# Designing an antibody Fv against a DUF5615 domain-containing protein

## The two sequences and the site

The target, a DUF5615 domain-containing protein from Runella (possibly one domain of it): MKFLLDENLPSYYSEVFCIDKNHEGFHVSDYGLTNTPDDVIRVFAQANGFTIVTFDLDFSRLAALNNEAKPSVLTFRTSKMSKTFLKSFVENHLSELLPYLETGATVTVDDRKIRIKQLPF

The starting binder, an antibody Fv with VH and VL numbered sequentially along each chain: VH: QVQLQETGGGLVQPGGSMKISCVTSGFDFEDYVMSWVRQSPGKGLEWVAEIDTPEYGGTTYYAPSVKGRFTVSRDDSQNMVYLQMNNLRAEDTGIYYCAQYYHDLRLFKYWGQGTTVTVSS VL: DIVLTQTPLTLPVSPGQRATISCRASQSLLERGINYLNWYQQKPGQPPKLLVHAASYLKSGVPARFSGSGSGTDFTLTIHPVEPEDFATYYCQQMRDNIMTFGGGTKLEIK

This is the structural model for those sequences.
């Protein structure tokens, strides 16, 4: 699965998604998409088979408005967002999320739990 | 680290009663559905009972084989789940596991080591 | 209740061979593109351990020699090649219904 980290995350955090041979991590800066409207990034992610990884709710809101199954969106709303935290999350939880991310979903992670909404709504 | 530990098993006469307990740590206990699953040599794995979170009213569910005889309960202040077993029968003999149910993923994420209940004269 | 039928009950294999375990559900386990069927491994004296989630998704740390497949009512767990540590009992479980149920188990034995 390919993951596209948005501008609100450090570019080197994309390395976390390269833990095994089945996944690849990228940042919007890898494609010259910094300072780009979120809907343009969404269309790019859809066309190229990316799951969007973000720290804000804008992409989840766009997913709700655009009645489409893809792209999937993984949103973090945690009090901490370190590379160590993200690595631990991927190691412990990503495999369980894959069925939803592959079929189309918004996934929101806060300090208490993971929430999943399948797309389209 | 997540830990689940069952206690209170032992030998009991047919028609007798027993209460088993599960103490948990390493997760926000009140956010998770808790289940009891038993295993016997003749029947294999069998779901027994389940108790929902306080947010969803602490609703209980039972397998038909134990309904009316067993009561599941939880103490969220102590991170404990209980199974009160009444009118015990020989077919209730087995290893009783507590397990954490992750609702949005529909899976048992963690299992305890089990406690053995033997119903024999 | 959704009944899960596992075959075979006992599967003798030699290390290095392919093992194939079947699970058949009395009702479809497919909901919105996801098959709610899990596979567990259990060794004597241990609790069950999750191997496969949603029919085909390996839990983190499970060796690639394990694979799950199938959809709807017919599901398969395949081990290839079988290693000495794989001799255990395997269970399927459905999570499609509120009353979750398990298959009867398949004991993988050394031939």
């Amino acid at each position: 699965m390919k993951f596209l980290l948005d501008e609100n995350l450090p570019s080197y955090y994309s390395e976390v998604f390269c833990i095994d041979k089945n996944h690849e991590g990228f940042h919007v800066s890898d494609y010259g998409l910094t300072n780009t409207p979120d809907d343009v990034i969404r269309v790019f992610a859809q066309a190229n088979g990316f799951t969007i990884v973000t720290f804000d709710l804008d992409f989840s809101r766009l997913a709700a408005l655009n009645n489409e199954a893809k792209p999937s969106v993984l949103t973090f709303r945690t009090s901490k967002m370190s590379k160590t935290f993200l690595k631990s999350f991927v190691e412990n939880h990503l495999s369980e999320l894959l069925p939803y991310l592959e079929t189309g979903a918004t996934v929101t992670v806060d300090d208490r739990k993971i929430r999943i909404k399948q797309l389209p709504f | 680290q997540v830990q689940l530990q069952e206690t209170g098993g032992g030998l009991v006469q047919p028609g007798g009663s027993m209460k088993i307990s599960c103490v948990t740590s390493g997760f926000d206990f009140e956010d998770y559905v808790m289940s009891w699953v038993r295993q016997s040599p003749g029947k294999g794995l069998e779901w027994v009972a389940e108790i929902d979170t306080p947010e969803y009213g602490g609703t209980t569910y039972y397998a038909p084989s134990v309904k009316g005889r067993f009561t599941v309960s939880r103490d969220d202040s102590q991170n404990m789940v209980y199974l009160q077993m009444n009118n015990l029968r020989a077919e209730d003999t087995g290893i009783y596991y507590c397990a954490q149910y992750y609702h949005d993923l529909r899976l048992f994420k963690y299992w305890g080591q089990g406690t053995t209940v033997t119903v024999s004269s | 209740d959704i009944v899960l039928t596992q075959t075979p009950l006992t599967l003798p294999v030699s290390p290095g061979q392919r093992a194939t375990i079947s699970c058949r559900a009395s009702q479809s386990l497919l909901e919105r593109g996801i098959n709610y069927l899990n596979w567990y491994q259990q060794k004597p004296g241990q609790p069950p351990k999750l191997l496969v989630h949603a029919a085909s998704y390996l839990k983190s740390g499970v060796p690639a020699r394990f694979s799950g497949s199938g959809s709807g009512t017919d599901f398969t767990l395949t081990i290839h090649p079988v290693e000495p540590e794989d001799f255990a009992t395997y269970y399927c479980q459905q999570m499609r219904d509120n009353i979750m149920t398990f298959g009867g188990g398949t004991k993988l034995e050394i031939k």

No bench experiment stands behind this; a model predicts the structures and every effect on binding.

The site has two sides. One is the target's helical stretch from V90 to T103, with acidic E91, E96 and E102 and the greasy L98 and P99. The other is its tail, where basic R112, K113 and R115 lie close to greasy I114 and I116, ending at Q118 and P120.

In the starting model, VH acids E30, D31 and E55 pair with R112 and K113. CDR-H3 lies between tail and helix, and VL covers the helix and the far end of the tail. Each variant is made from the best design so far, the parent, and replaces it only if it ranks better.

## CDR-H3 and CDR-L1 along the target's tail

Problem: Y to A at position 32 of VH (CDR-H1) comes with R to G at position 32 of VL (CDR-L1). How much do these two side chains matter?

Solution: The variant is predicted to be severely damaging, and the parent stays. VH Y32 only grazes R112. VL R32 does more: its backbone hydrogen-bonds to Q118, and its side chain packs on Q118 and hydrogen-bonds to the backbone of P120. With both edits, the model finds no placement it trusts. Glycine has no side chain to reach P120, a likely part of the loss, though the pair is not separated.

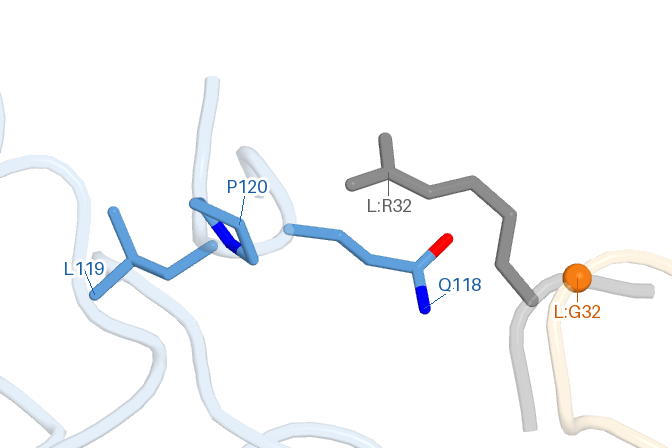
VL R32G laid onto the parent's pose, with the old side chain gray, the new one orange and target residues Q118, L119 and P120 blue. Each close-up shows one of several predicted models, with close polar atoms joined by dashes; a bond that most other predictions lack is treated as absent in the text.

Problem: Two CDR-H3 residues in VH change together, Y to H at position 102 and D to L at position 104. Can the loop spare their polar groups?

Solution: Predicted affinity is essentially unchanged, so the parent stands. Y102 packs on I114 and hydrogen-bonds to its backbone; H102 merely grazes E96. L104 keeps the backbone hydrogen bond to Y100 and the packing on I116, but not D104's side-chain bond to the backbone of I116. Nearby, L105 loses its packing on Y100 and I116. The contacts look poorer, and they don't explain the level ranking.

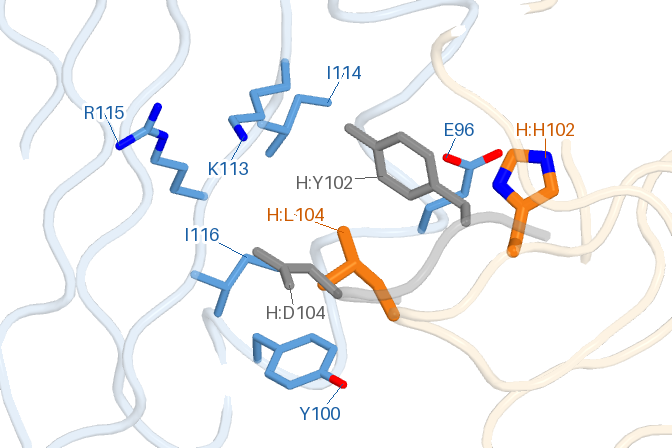
VH Y102H and D104L near target residues E96, Y100, K113, I114, R115 and I116.

Problem: L to I at position 105 of VH (CDR-H3) is joined by K to L at position 59 of VL (CDR-L2). What might a reshaped greasy side chain and a lost positive charge do?

Solution: This variant is predicted to improve binding and becomes the parent. I105 still packs on E96, Y100 and I116, and its backbone gains a hydrogen bond to Y100. VL K59 only grazes S95, while L59 packs on E96. VL H53 also gains a hydrogen bond to the backbone of E96. The gain may come from this closer fit, but neither edit can claim it alone.

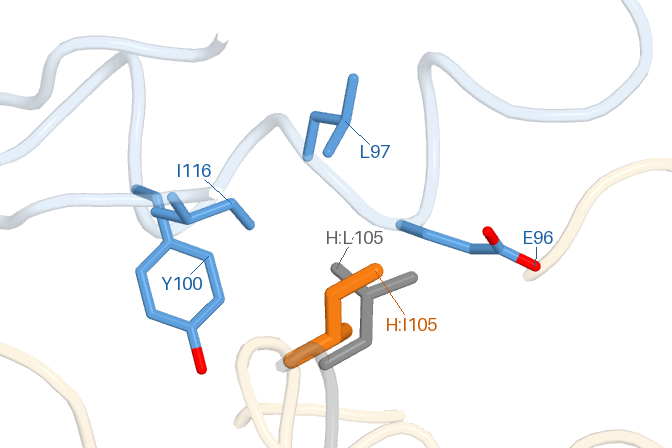
VH L105I near target residues E96, L97, Y100 and I116.

Problem: What if D becomes Y at position 104 of VH, while R becomes L at position 32 of VL?

Solution: It ranks far worse, and the parent is kept. D104 hydrogen-bonds to Y100 through its backbone and to the backbone of I116 through its side chain, and it also packs on I116. VL R32 holds Q118 and P120 as before. The model cannot settle the variant on the target. Leucine cannot replace arginine's side-chain hydrogen bond, and tyrosine is far bulkier than aspartate; either could be responsible.

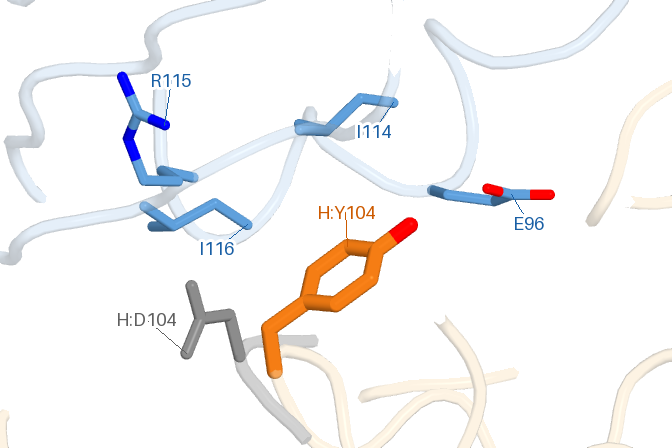
VH D104Y near target residues E96, I114, R115 and I116.

Problem: Now the CDR-H3 edits are gentler: Y to F at position 102 and D to E at position 104, both in VH. Does keeping the ring and the acid keep the binding?

Solution: Roughly, yes: the variant is predicted to be tolerated, with no real gain, so the parent remains. In this parent Y102 just grazes E96, whereas F102 packs on I114. E104 still hydrogen-bonds to the backbone of I116 and now packs on R115 as well as I116, but the backbone bond to Y100 is gone. VL Y36 picks up a hydrogen bond to Y100. Gains and losses may simply balance.

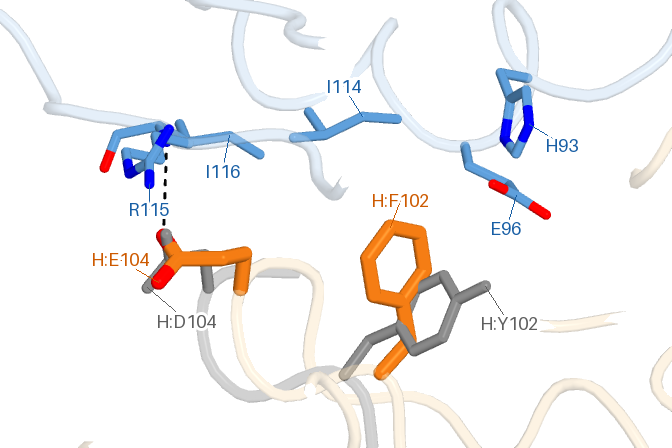
VH Y102F and D104E near target residues H93, E96, I114, R115 and I116.

## The VL loops over the helix and the tail's end

Problem: In CDR-L2 of VL, Y becomes K at position 57 and S becomes D at position 60. Would a positive charge near E102 help, and a negative one near E91?

Solution: The pair is predicted to impair binding badly, and the parent holds. Y57 packs on L98, P99 and E102 and hydrogen-bonds to E102. S60's side chain hydrogen-bonds to S95 and to the backbone of E91, and its backbone also bonds to S95. The variant has no reliable modelled placement. Lysine lacks the aromatic ring, and aspartate adds negative charge beside an acidic helix; both may hurt.

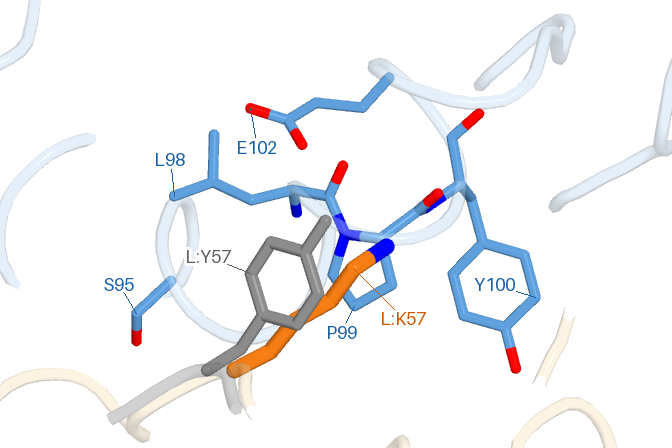
VL Y57K laid onto the parent's pose, near target residues S95, L98, P99, Y100 and E102.

Problem: Both VL anchors turn greasy: R to L at position 32 and Y to I at position 57. Is hydrophobic bulk enough?

Solution: Apparently not. The variant is expected to be a much weaker binder, and the parent is unchanged. R32's contacts with Q118 and P120, and Y57's with L98, P99 and E102, give way to a complex the model cannot place with confidence. Neither leucine nor isoleucine has a side chain able to hydrogen-bond, which probably matters, though the two edits are not told apart.

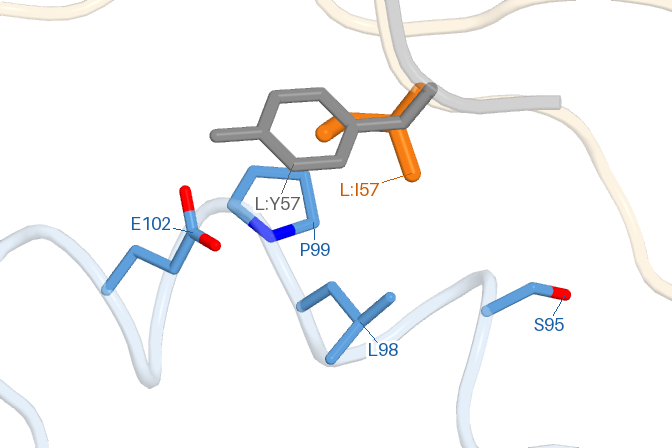
VL Y57I laid onto the parent's pose, near target residues S95, L98, P99 and E102.

Problem: I goes back to L at position 105 of VH, and R becomes K at position 32 of VL. Is a positive charge at VL 32 sufficient?

Solution: Predicted affinity falls, so the parent stays. L105 keeps every contact I105 makes: E96, Y100 and I116, plus the backbone bond to Y100. K32 keeps its backbone bond to Q118 and its packing there, but loses the hydrogen bond to the backbone of P120. That loss is the clearest clue, though the leucine may also contribute.

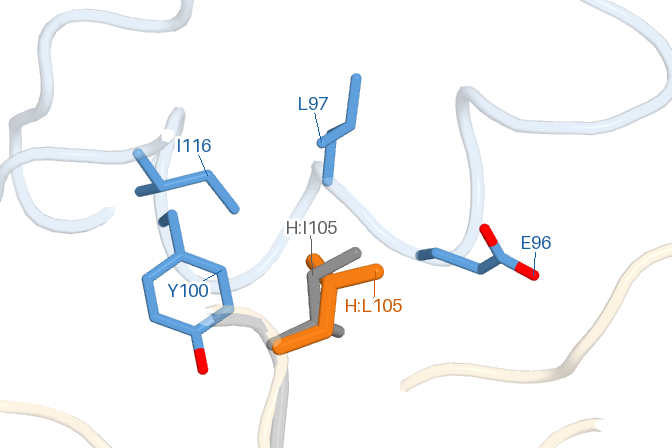
VH I105L near target residues E96, L97, Y100 and I116.

## CDR-H3 beside the helix

Problem: Two VH edits make side chains smaller: T to S at position 53 in CDR-H2 and Y to N at position 102 in CDR-H3. Is anything lost by trimming here?

Solution: The variant ranks better and is the new parent. Position 53 has no steady contact with the target before or after. Y102 grazes E96, and N102 grazes I114 instead. Elsewhere D31 now packs on R112, while I105 loses I116 and VL L59 loses E96. This tally does not account for the predicted gain. At most, it suggests that the tyrosine ring isn't needed at 102.

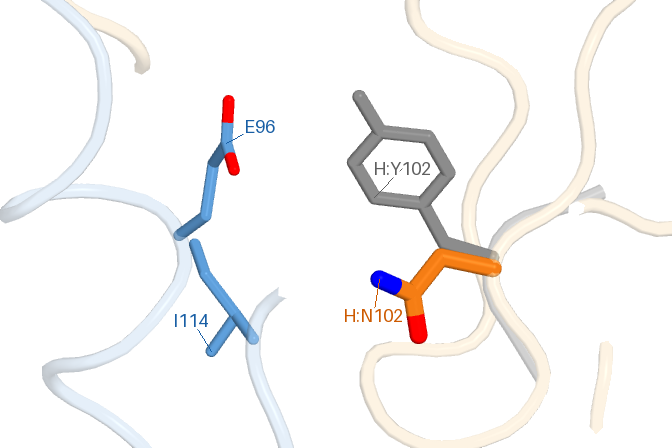
VH Y102N near target residues E96 and I114.

Problem: Consider K to H at position 109 of VH (CDR-H3) with H to R at position 53 of VL, a framework residue. Does it matter which basic residue sits where?

Solution: It is predicted to be highly damaging, and the parent is retained. K109 forms a salt bridge with E96, packs on it and hydrogen-bonds to the backbone of N92. H109 keeps the packing and a hydrogen bond to E96, but no salt bridge. VL R53 repeats H53's contacts with E96 and P99. Meanwhile D104 loses its contacts with Y100 and I116. Histidine is usually mostly uncharged, so a weaker hold on E96 is a fair inference.

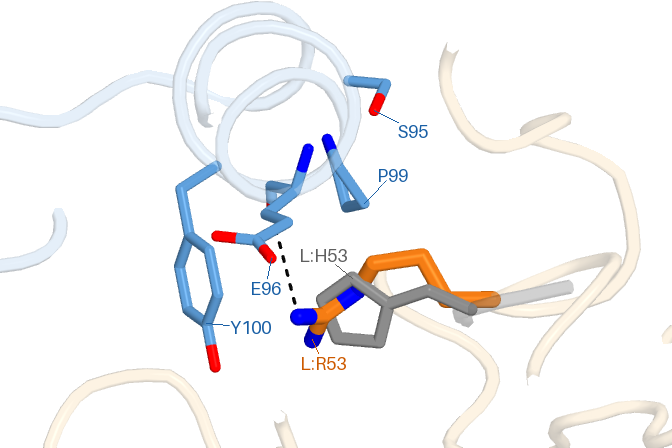
VL H53R near target residues S95, E96, P99 and Y100.

## CDR-H1 and CDR-H3 against the basic tail

Problem: D to F at position 31 of VH (CDR-H1) removes an acid that faces R112. It comes with G to N at position 33 of VL (CDR-L1). Can an aromatic ring stand in for a salt bridge?

Solution: Together the edits are predicted to be advantageous, and this variant becomes the parent. D31 packs on R112 and forms a salt bridge with it; F31 packs on both R112 and K113. VL G33 only grazes T103, while N33 packs on it. VH I105 also regains I116. An aromatic ring can lie well against long basic side chains, which may repay the lost charge pairing, but N33 could share the credit.

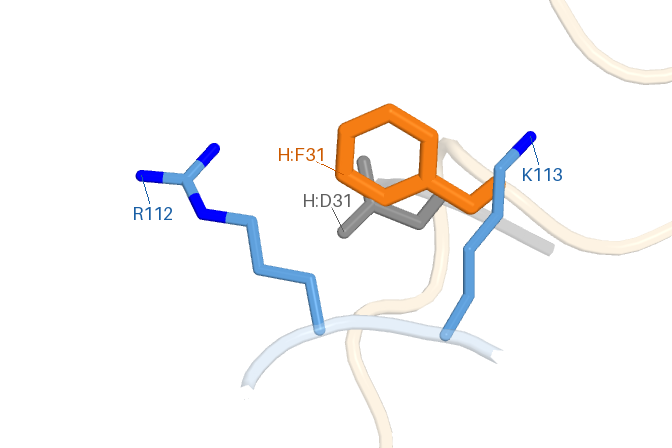
VH D31F near target residues R112 and K113.

Problem: Neighbours in CDR-H3 of VH change: D to L at position 104 and I to Y at position 105. Is there room for more bulk?

Solution: This one ranks far worse, and the parent stands. L104 keeps the backbone bond to Y100 but packs on I114 instead of I116, and the side-chain bond to the backbone of I116 is lost. Y105 swaps I114 for E96 and L97 while keeping I116. Further off, D28 loses R112, E55 its salt bridge with R115, and N102 its bond to the backbone of I114. The larger tyrosine may push the loop out of place, though this pair cannot prove it.

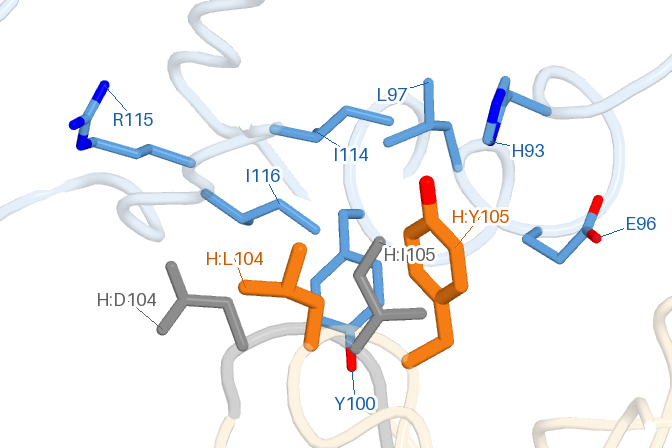
VH D104L and I105Y near target residues H93, E96, L97, Y100, I114, R115 and I116.

Problem: In CDR-H1 of VH, D becomes S at position 28 and Y becomes F at position 32. Are the acid and the hydroxyl dispensable?

Solution: Binding is predicted to be impaired, so nothing is carried forward. S28 still packs on R112, as D28 does. Y32 grazes R112 and K113, and F32 packs on K113. The contacts look no poorer, so they don't explain the drop. One possibility is that serine gives up a negative charge beside basic R112.

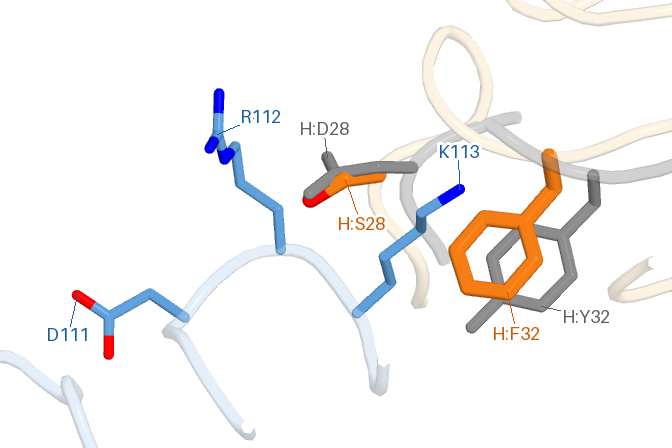
VH D28S and Y32F near target residues D111, R112 and K113.

Problem: F returns to D at position 31 of VH, and L becomes I at position 107 in CDR-H3. Does the restored salt bridge pay off?

Solution: No: the variant is expected to be a far weaker binder, and the parent is kept. D31 regains its salt bridge with R112 and still packs there, but no longer covers K113. I107 packs on E96 just as L107 does. N102 loses its hydrogen bond to the backbone of I114. Losing the ring's broader cover is a plausible cause, but the L107 edit may add to the harm.

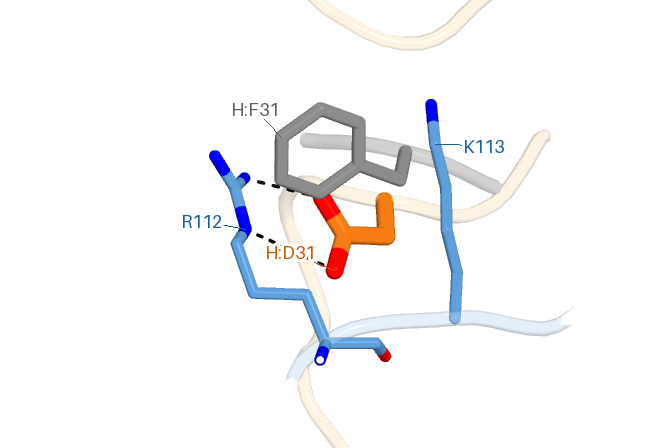
VH F31D near target residues R112 and K113.

Problem: The same F to D at position 31 of VH is now paired with D to E at position 104. Does a longer acid in CDR-H3 change the picture?

Solution: The variant still ranks worse, and the parent remains. D31 makes the salt bridge with R112 but loses the packing on R112 and K113. E104 keeps its side-chain bond to the backbone of I116 and packs on R115, yet gives up I116 packing and the backbone bond to Y100. I105 trades I116 for E96 and L97. One salt bridge may not repay the lost packing, though E104 could be at fault too.

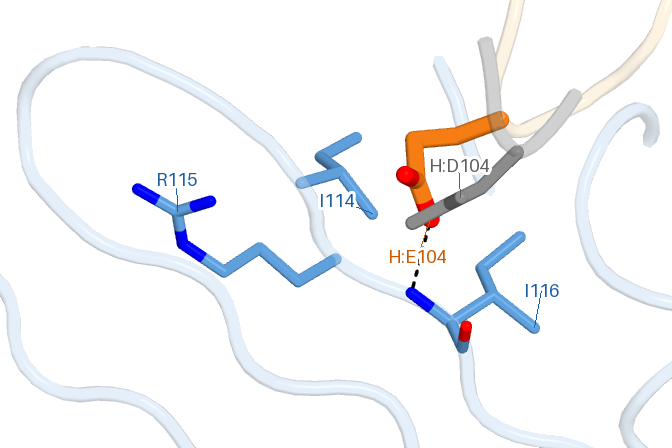
VH D104E near target residues I114, R115 and I116.

Problem: Finally for these two positions, D becomes P at 104 of VH and R becomes N at 32 of VL. Can a rigid residue and a shorter polar one serve?

Solution: Predicted affinity falls sharply, and the parent is unchanged. D104's contacts with Y100 and I116, and VL R32's with Q118 and P120, are replaced by no dependable placement. Proline lacks aspartate's acid group, and asparagine is shorter than arginine and uncharged; the blame cannot be divided.

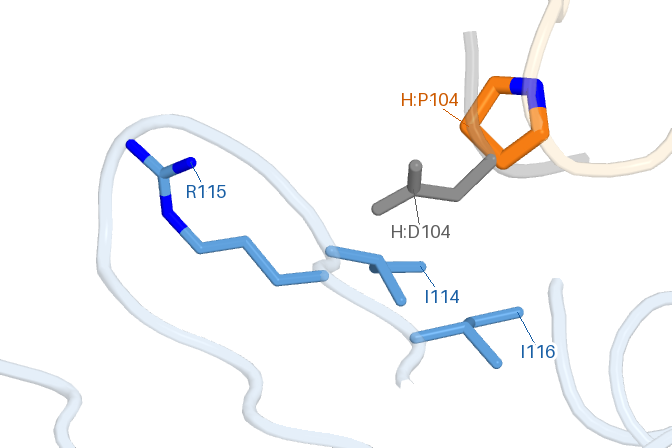
VH D104P laid onto the parent's pose, near target residues I114, R115 and I116.

## What this target wants from a binder

The best design overall is the variant that brought in VH D31F and VL G33N. It also carries T53S, Y102N and L105I in VH and K59L in VL, and is predicted to bind far better than the start: VH: QVQLQETGGGLVQPGGSMKISCVTSGFDFEFYVMSWVRQSPGKGLEWVAEIDSPEYGGTTYYAPSVKGRFTVSRDDSQNMVYLQMNNLRAEDTGIYYCAQYNHDIRLFKYWGQGTTVTVSS VL: DIVLTQTPLTLPVSPGQRATISCRASQSLLERNINYLNWYQQKPGQPPKLLVHAASYLLSGVPARFSGSGSGTDFTLTIHPVEPEDFATYYCQQMRDNIMTFGGGTKLEIK

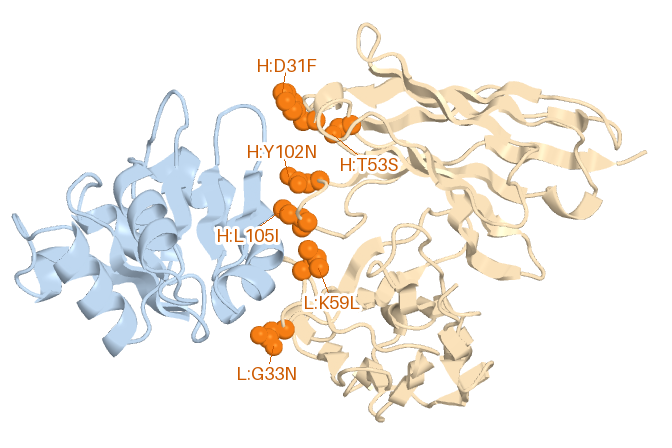
The whole final complex, target pale blue and binder pale orange, with the side chains that differ from the start as orange spheres.

The predictions favor a binder that grips both the helix and the tail. At VL 32, keep arginine: glycine, leucine and asparagine all came with a lost placement, and lysine with a smaller drop, though always beside a second edit. At VL 57, keep tyrosine over L98, P99 and E102, since lysine and isoleucine both fared far worse in pairs. Beside it, serine at 60 looks safer than an acid.

In CDR-H3, lysine at VH 109 suits acidic E96. At 104, aspartate is the safest choice: glutamate and leucine were each tolerated once but appeared in losing pairs later, and tyrosine and proline only in heavy losses. At 105, a medium-sized greasy residue fits, with isoleucine slightly favored over leucine and tyrosine suspect. Position 102 is forgiving, and asparagine sits in the best design.

Against R112 and K113, phenylalanine at VH 31 is preferred to aspartate in every pairing tried, while acids at 28 and 55 still supply negative charge nearby. Avoid adding acids beside the helix, or trading the polar anchors for plain greasy side chains. Since every variant here joined two edits, testing them singly would be the natural next step.